# Side-chain swaps in a minibinder against Serratia acyl carrier protein

The target, acyl carrier protein from Serratia: MERSAFYEMLYDIIGNVRADSLSVLQTLKSESELHALDIHSLGLDSVEMFEMIGYIEEQCAIKIPDAQIFAFKTVGEIKRAVEVTNRLIV

The starting binder, 65 residues long: MLLKKIAKLRELLVGRGFSPEVIEVFDRAANEFKRKFAPDEATEEEIPQVLWWILDKIFEAFNAQ

The site is mostly helical. The target presents hydrophobic side chains at Val47, Phe50 and Phe70 among acidic ones such as Asp45, Glu48, Glu57 and Asp66, and the binder meets them with helices 1 and 3 and a loop residue.

All structures and binding outcomes here come from computation, not from measurement. Each mutant is built on the best design so far, the incumbent, and compared with it.

## 1. p.Ala38Pro

Does p.Ala38Pro sacrifice binding strength?

No, predicted strength is preserved. Binder position 38 lies in a loop, where neither alanine nor proline keeps a lasting contact with the target. The loop appears to tolerate proline's rigid ring without benefiting from it. The incumbent keeps Ala38.

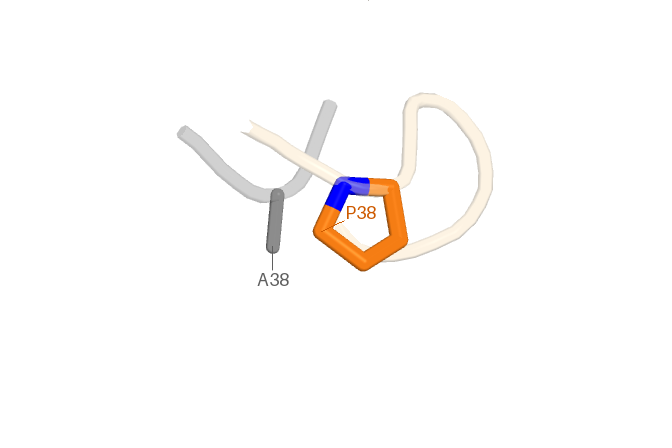
The p.Ala38Pro swap has no target residue near enough to draw; close-ups show the old side chain gray, the new one orange and target residues blue. Each close-up shows one of several predicted models, with close polar atoms joined by dashes; some don't hold up in repeat predictions, and the text doesn't count them.

## 2. p.Ile58Val

Where does the p.Ile58Val mutant stand relative to the incumbent?

Ahead in predicted binding, so it becomes the incumbent. In binder helix 3, isoleucine and the shorter valine both only graze target Phe70. Elsewhere, binder Lys5 gains contact with target Val47. The smaller side chain may let the helices settle differently, though the local contacts do not explain the gain.

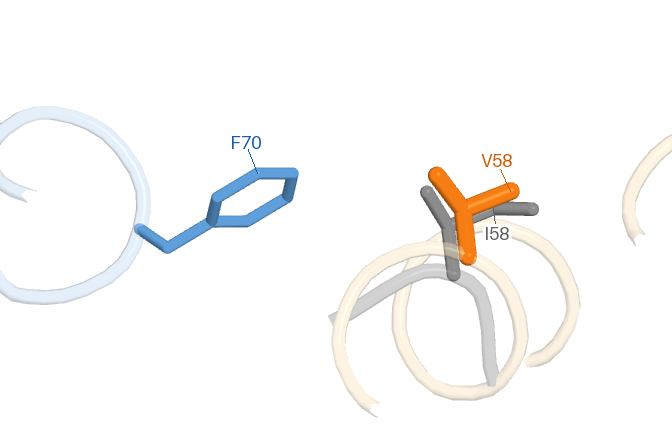
The p.Ile58Val swap with target Phe70.

## 3. p.Phe59Glu

If the p.Phe59Glu mutant were made, would it lose grip on the target?

No, its grip is expected to tighten, and Glu59 is carried forward. This helix 3 position rests against target Phe70 before and after the swap. Glutamate's methylene groups can touch a ring while its charged tip stays in water, so a more polar residue may suit what could be a partly exposed spot.

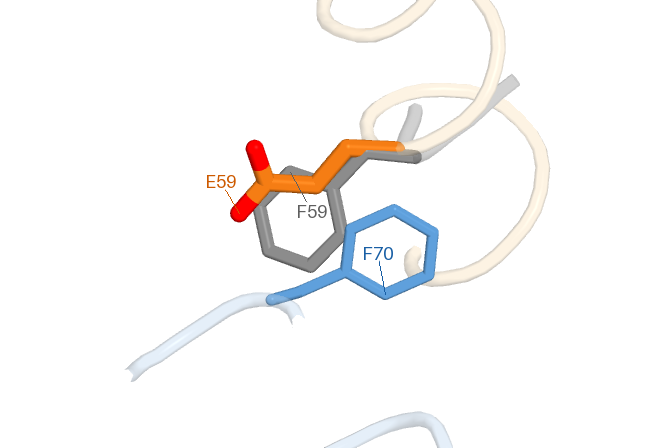
The p.Phe59Glu swap beside target Phe70.

## 4. p.Leu51Ser

Is p.Leu51Ser a swap one would regret ordering?

Probably; predicted binding gets far worse. Leu51, in binder helix 3, lies against target Asp45 and hydrogen-bonds through its backbone to target Ser46. Serine keeps that bond and adds hydrogen bonding to Ser46, but gives up the Asp45 contact. The new bonds, which must compete with water, apparently cannot replace leucine's bulk. Leu51 stays.

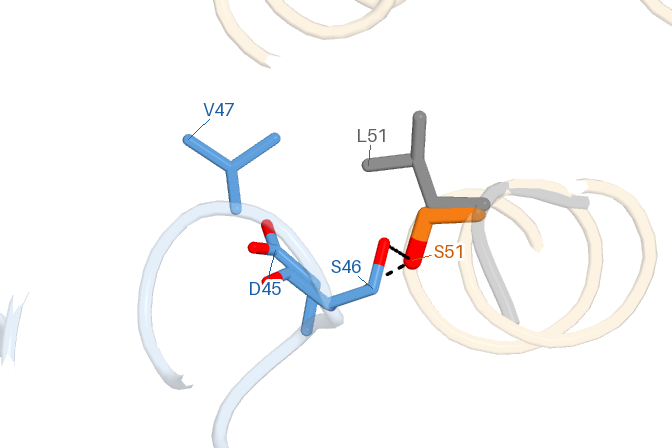
The p.Leu51Ser swap with target Asp45, Ser46 and Val47.

## 5. p.Glu46Gln

After p.Glu46Gln, does binding to the target go down?

No, it stays level in the prediction. Neither glutamate nor glutamine at binder position 46, in helix 3, steadily engages the target. Removing a negative charge might seem useful against an acidic surface, but this one is probably too remote to matter. The incumbent is unchanged.

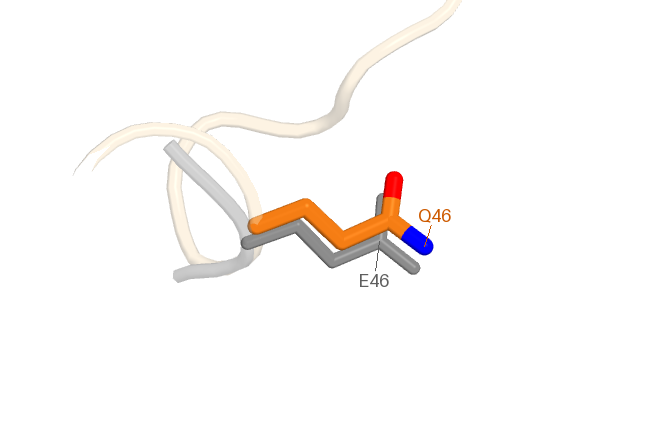
The p.Glu46Gln swap, with no target residue close enough to show.

## 6. p.Lys5Tyr and p.Pro48His

Does combining p.Lys5Tyr with p.Pro48His sacrifice binding strength?

Yes, predicted strength falls, and neither swap is kept. Lys5, in binder helix 1, touches target Asp45 and Val47 and forms salt bridges with target Asp45 and Glu48. Tyrosine merely brushes Val47. In helix 3, His48 retains proline's contact with target Asp45 and also reaches target Gly43, while binder Trp52 adds packing against target Leu44. Lost charge pairing is a plausible cause, but the swaps are not tested separately.

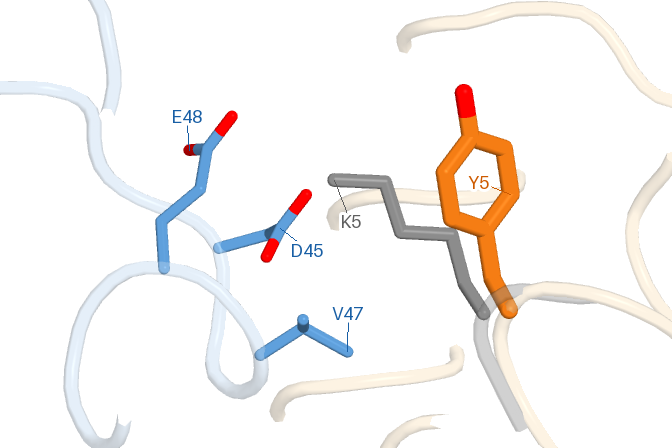
The p.Lys5Tyr swap with target Asp45, Val47 and Glu48.

## 7. p.Arg16Ile

How does the p.Arg16Ile mutant compare with the incumbent?

Its predicted binding is far behind, so Arg16 stays. From binder helix 1, arginine leans on target Phe50, forms salt bridges with target Glu57 and Asp66, and hydrogen-bonds to the backbone of target Ile64, despite the nearby positive charge of target Lys63. Isoleucine touches target Phe50 and Ile53 but supplies none of those polar links.

Binder Leu9 and Leu12 gain target contacts, while binder Lys5 and Lys8 let go of target Val47 and Lys5 loses its bridge to target Glu48. Extra hydrophobic contact seems a poor exchange for arginine's charged tip.

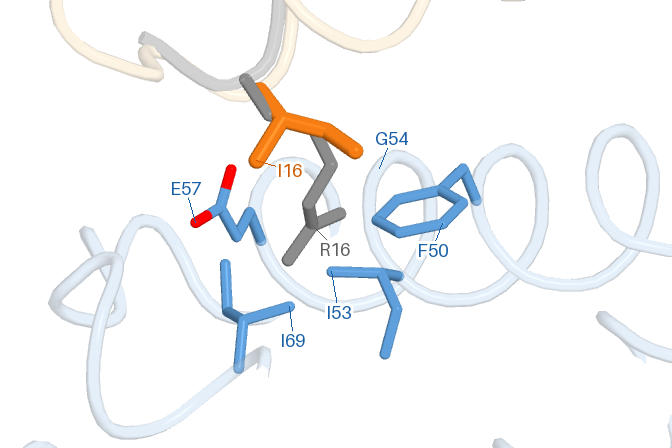
The p.Arg16Ile swap, with the old binder laid onto the new pose, among target Phe50, Ile53, Gly54, Glu57 and Ile69.

## 8. p.Phe62Tyr

Would the p.Phe62Tyr mutant lose grip on the target?

No, its modelled grip stays about the same. Either ring, projecting from binder helix 3, sits against target Asp66, Ala67 and Phe70. Tyrosine adds a hydrogen bond to the Ala67 backbone, which may only repay the cost of taking its hydroxyl out of water. The incumbent keeps Phe62.

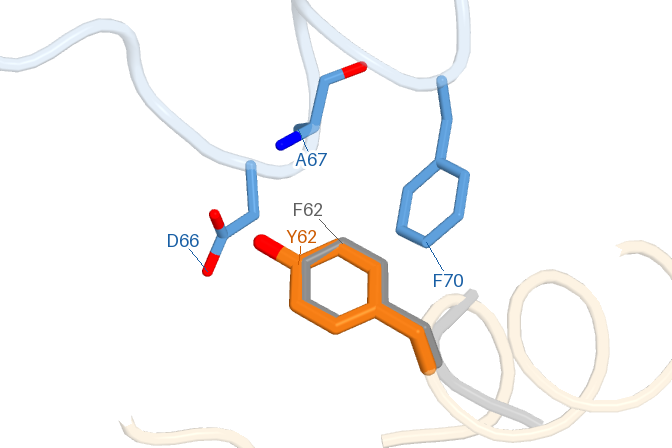
The p.Phe62Tyr swap with target Asp66, Ala67 and Phe70.

## 9. p.Arg16Ala

Would ordering p.Arg16Ala be cause for regret?

Probably; computed binding is far worse, and the swap is dropped. Alanine at this helix 1 position makes a backbone hydrogen bond to target Lys63 but loses arginine's links to target Phe50, Glu57, Ile64 and Asp66. Binder Leu12 picks up target Phe50, and binder Lys5 slips off target Val47. Any relief from repulsion by Lys63 appears small beside what is lost.

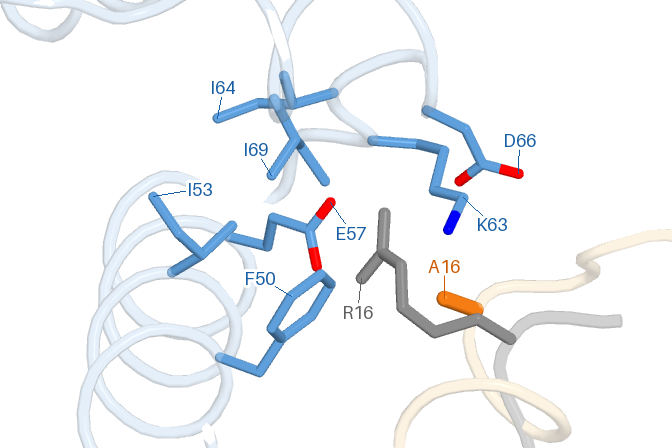
The p.Arg16Ala swap among target residues including Phe50, Glu57, Lys63, Ile64 and Asp66.

## 10. p.Arg16Pro and p.Leu51Phe

With p.Arg16Pro and p.Leu51Phe together, does binding go down?

Yes, predicted binding drops steeply, and the incumbent stands. The mutant cannot be placed reliably on the target, so its contacts are unknown. Proline removes the charge that pairs with target Glu57 and Asp66 and may distort binder helix 1. Phenylalanine in helix 3 may fit poorly beside target Asp45. Either swap, or both, could be responsible.

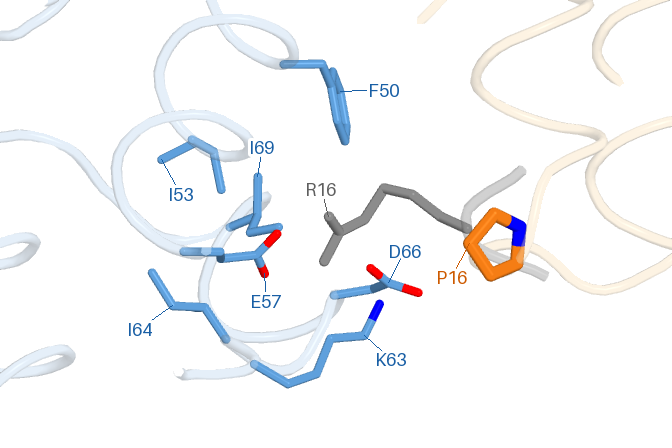
The p.Arg16Pro swap, with the mutant laid onto the earlier design's pose, near target residues including Phe50, Glu57 and Asp66.

## 11. p.Glu59His

Does p.Glu59His cost binding strength?

No, computed strength is about equal, and Glu59 stays. Histidine in binder helix 3 meets target Phe70 as glutamate does, and binder Trp52 gains packing against target Leu44. A negative charge therefore seems unnecessary at binder position 59. Polarity, which both residues have and the original phenylalanine lacks, is the likelier preference.

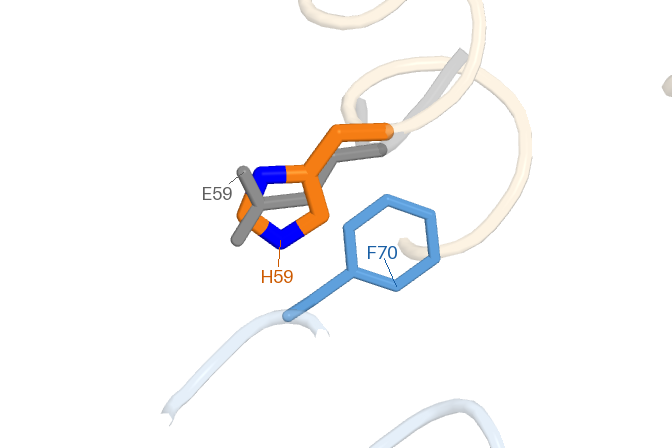
The p.Glu59His swap beside target Phe70.

## 12. p.Lys8Arg and p.Ile54Leu

Where does a mutant carrying p.Lys8Arg and p.Ile54Leu stand against the incumbent?

Ahead in predicted binding, and both swaps are carried forward. In binder helix 1, Arg8 keeps lysine's contact with target Val47 and adds a salt bridge to target Glu51, perhaps thanks to its longer reach and broader charged group. Binder position 54, in helix 3, has no persistent target contact with either side chain. The bridge is an appealing explanation, but leucine could help within the binder's fold, so neither swap can claim the gain alone.

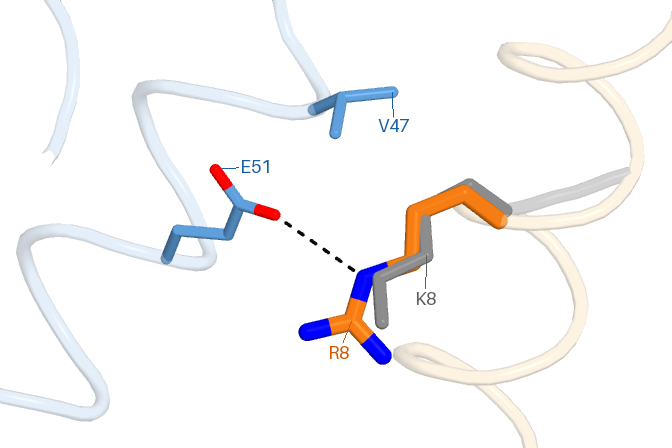
The p.Lys8Arg swap with target Val47 and Glu51.

## 13. p.Arg16Val and p.Phe18Ile

If p.Arg16Val and p.Phe18Ile were made together, would the binder lose grip?

Yes, its grip is predicted to loosen greatly, and neither is kept. Val16 in helix 1 still touches target Phe50 and makes a backbone hydrogen bond to target Lys63, but arginine's salt bridges and its bond to target Ile64 vanish. In the binder loop, Ile18 contacts target Asp66 and Phe70 as phenylalanine does. Binder Leu12 and Val58 gain packing, while binder Lys5 leaves target Val47. The result resembles the single swaps of Arg16, although Ile18 may contribute.

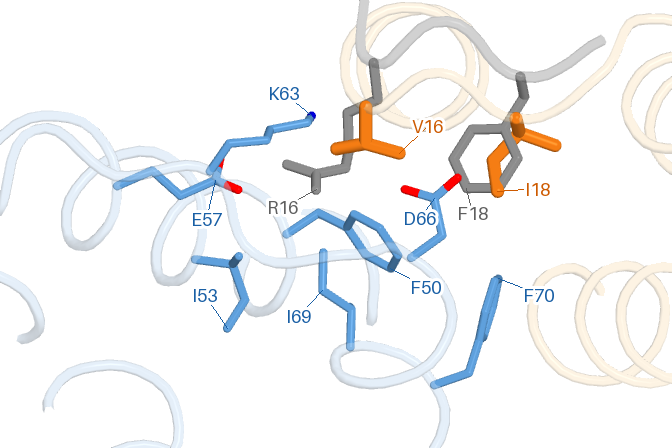
The p.Arg16Val and p.Phe18Ile swaps among target residues including Phe50, Glu57, Lys63, Asp66 and Phe70.

## 14. p.Leu51Asp and p.Glu59Asp

Would one regret ordering p.Leu51Asp with p.Glu59Asp?

Probably; binding is predicted to be far worse, and the incumbent remains. No trustworthy bound arrangement emerges for this pair of helix 3 swaps. Aspartate at binder position 51 would bring a negative charge to where leucine meets target Asp45 and Val47, plausibly causing repulsion. At position 59 it shortens the side chain that reaches target Phe70. Their effects cannot be separated.

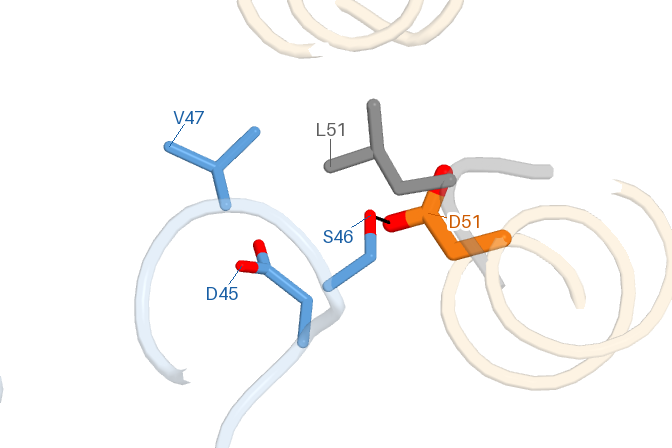
The p.Leu51Asp swap with target Asp45, Ser46 and Val47.

## 15. p.Glu46Gln

When p.Glu46Gln is made in the present incumbent, does binding go down?

No, modelled binding stays level, and the swap is not kept. This helix 3 position again holds no stable contact with the target in either form, which supports the view that its charge matters little.

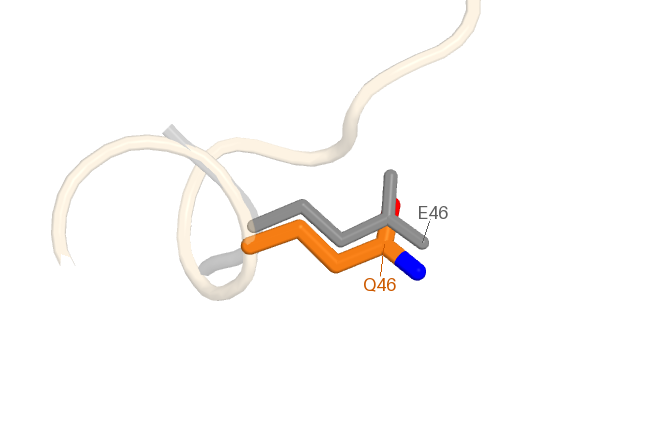
The p.Glu46Gln swap, with no target residue within drawing range.

## 16. p.Arg8Tyr and p.Leu55Gln

Do p.Arg8Tyr and p.Leu55Gln together sacrifice binding strength?

Yes, predicted strength declines, and both are dropped. In binder helix 1, Tyr8 touches target Val47 and Glu51, with a hydrogen bond replacing the salt bridge to Glu51. In helix 3, Gln55 keeps leucine's contacts with target Ser46, Phe50 and Phe70 and hydrogen-bonds to Ser46. Binder Leu9 gains target Phe50, binder Trp52 gains a backbone bond to target Ser46, and binder Lys5 loses target Val47. The cost may lie in the missing charge, in a polar amide between aromatic rings, or in both.

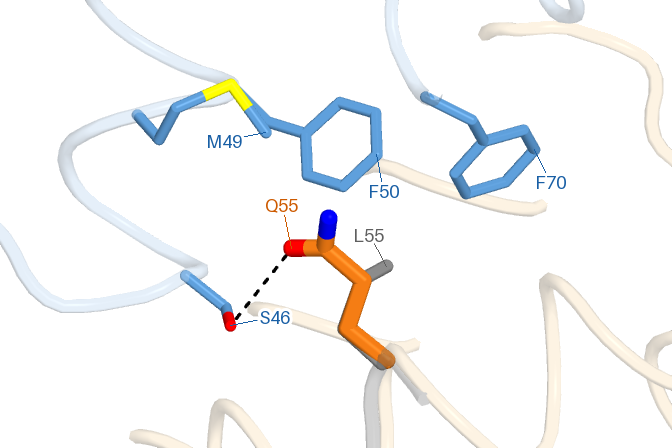
The p.Leu55Gln swap with target Ser46, Met49, Phe50 and Phe70.

## The final design and what the target favors

The best design is mutant 12, which carries p.Lys8Arg, p.Ile54Leu, p.Ile58Val and p.Phe59Glu. Its predicted binding is far better than the start's, and its interface is modelled with confidence.

Its sequence: MLLKKIARLRELLVGRGFSPEVIEVFDRAANEFKRKFAPDEATEEEIPQVLWWLLDKVEEAFNAQ

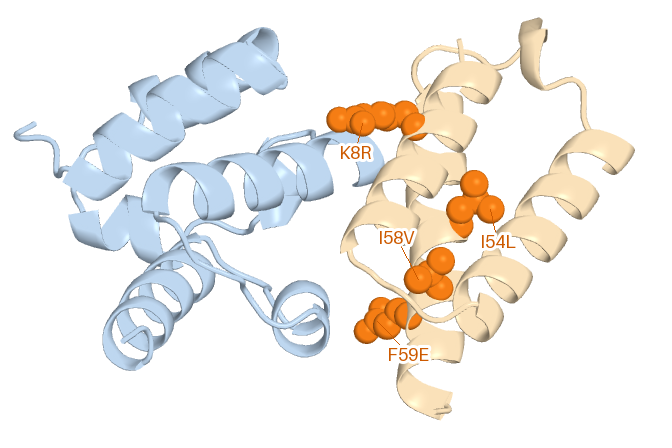
The final complex, with the target pale blue, the binder pale orange and side chains that differ from the start as orange spheres.

The predictions favor positive side chains on binder helix 1 facing the target's acids. The clearest case is Arg16, which lies against target Phe50 while pairing with target Glu57 and Asp66. Binder Lys5, facing target Asp45 and Glu48, and binder Arg8, facing target Glu51, fit the pattern, though their evidence comes from paired swaps.

On helix 3, the predictions favor leucine at 51 and, less certainly, at 55, alongside the untested Trp52 over target His40, Asp45, Ser46 and Met49. Near target Phe70, they prefer valine to isoleucine at binder position 58 and glutamate or histidine to phenylalanine at 59, and they accept phenylalanine or tyrosine at 62.

They argue against replacing binder Arg16 with a nonpolar residue or Leu51 with a small polar one, and against expecting an added hydrogen bond to make up for lost packing or charge pairing.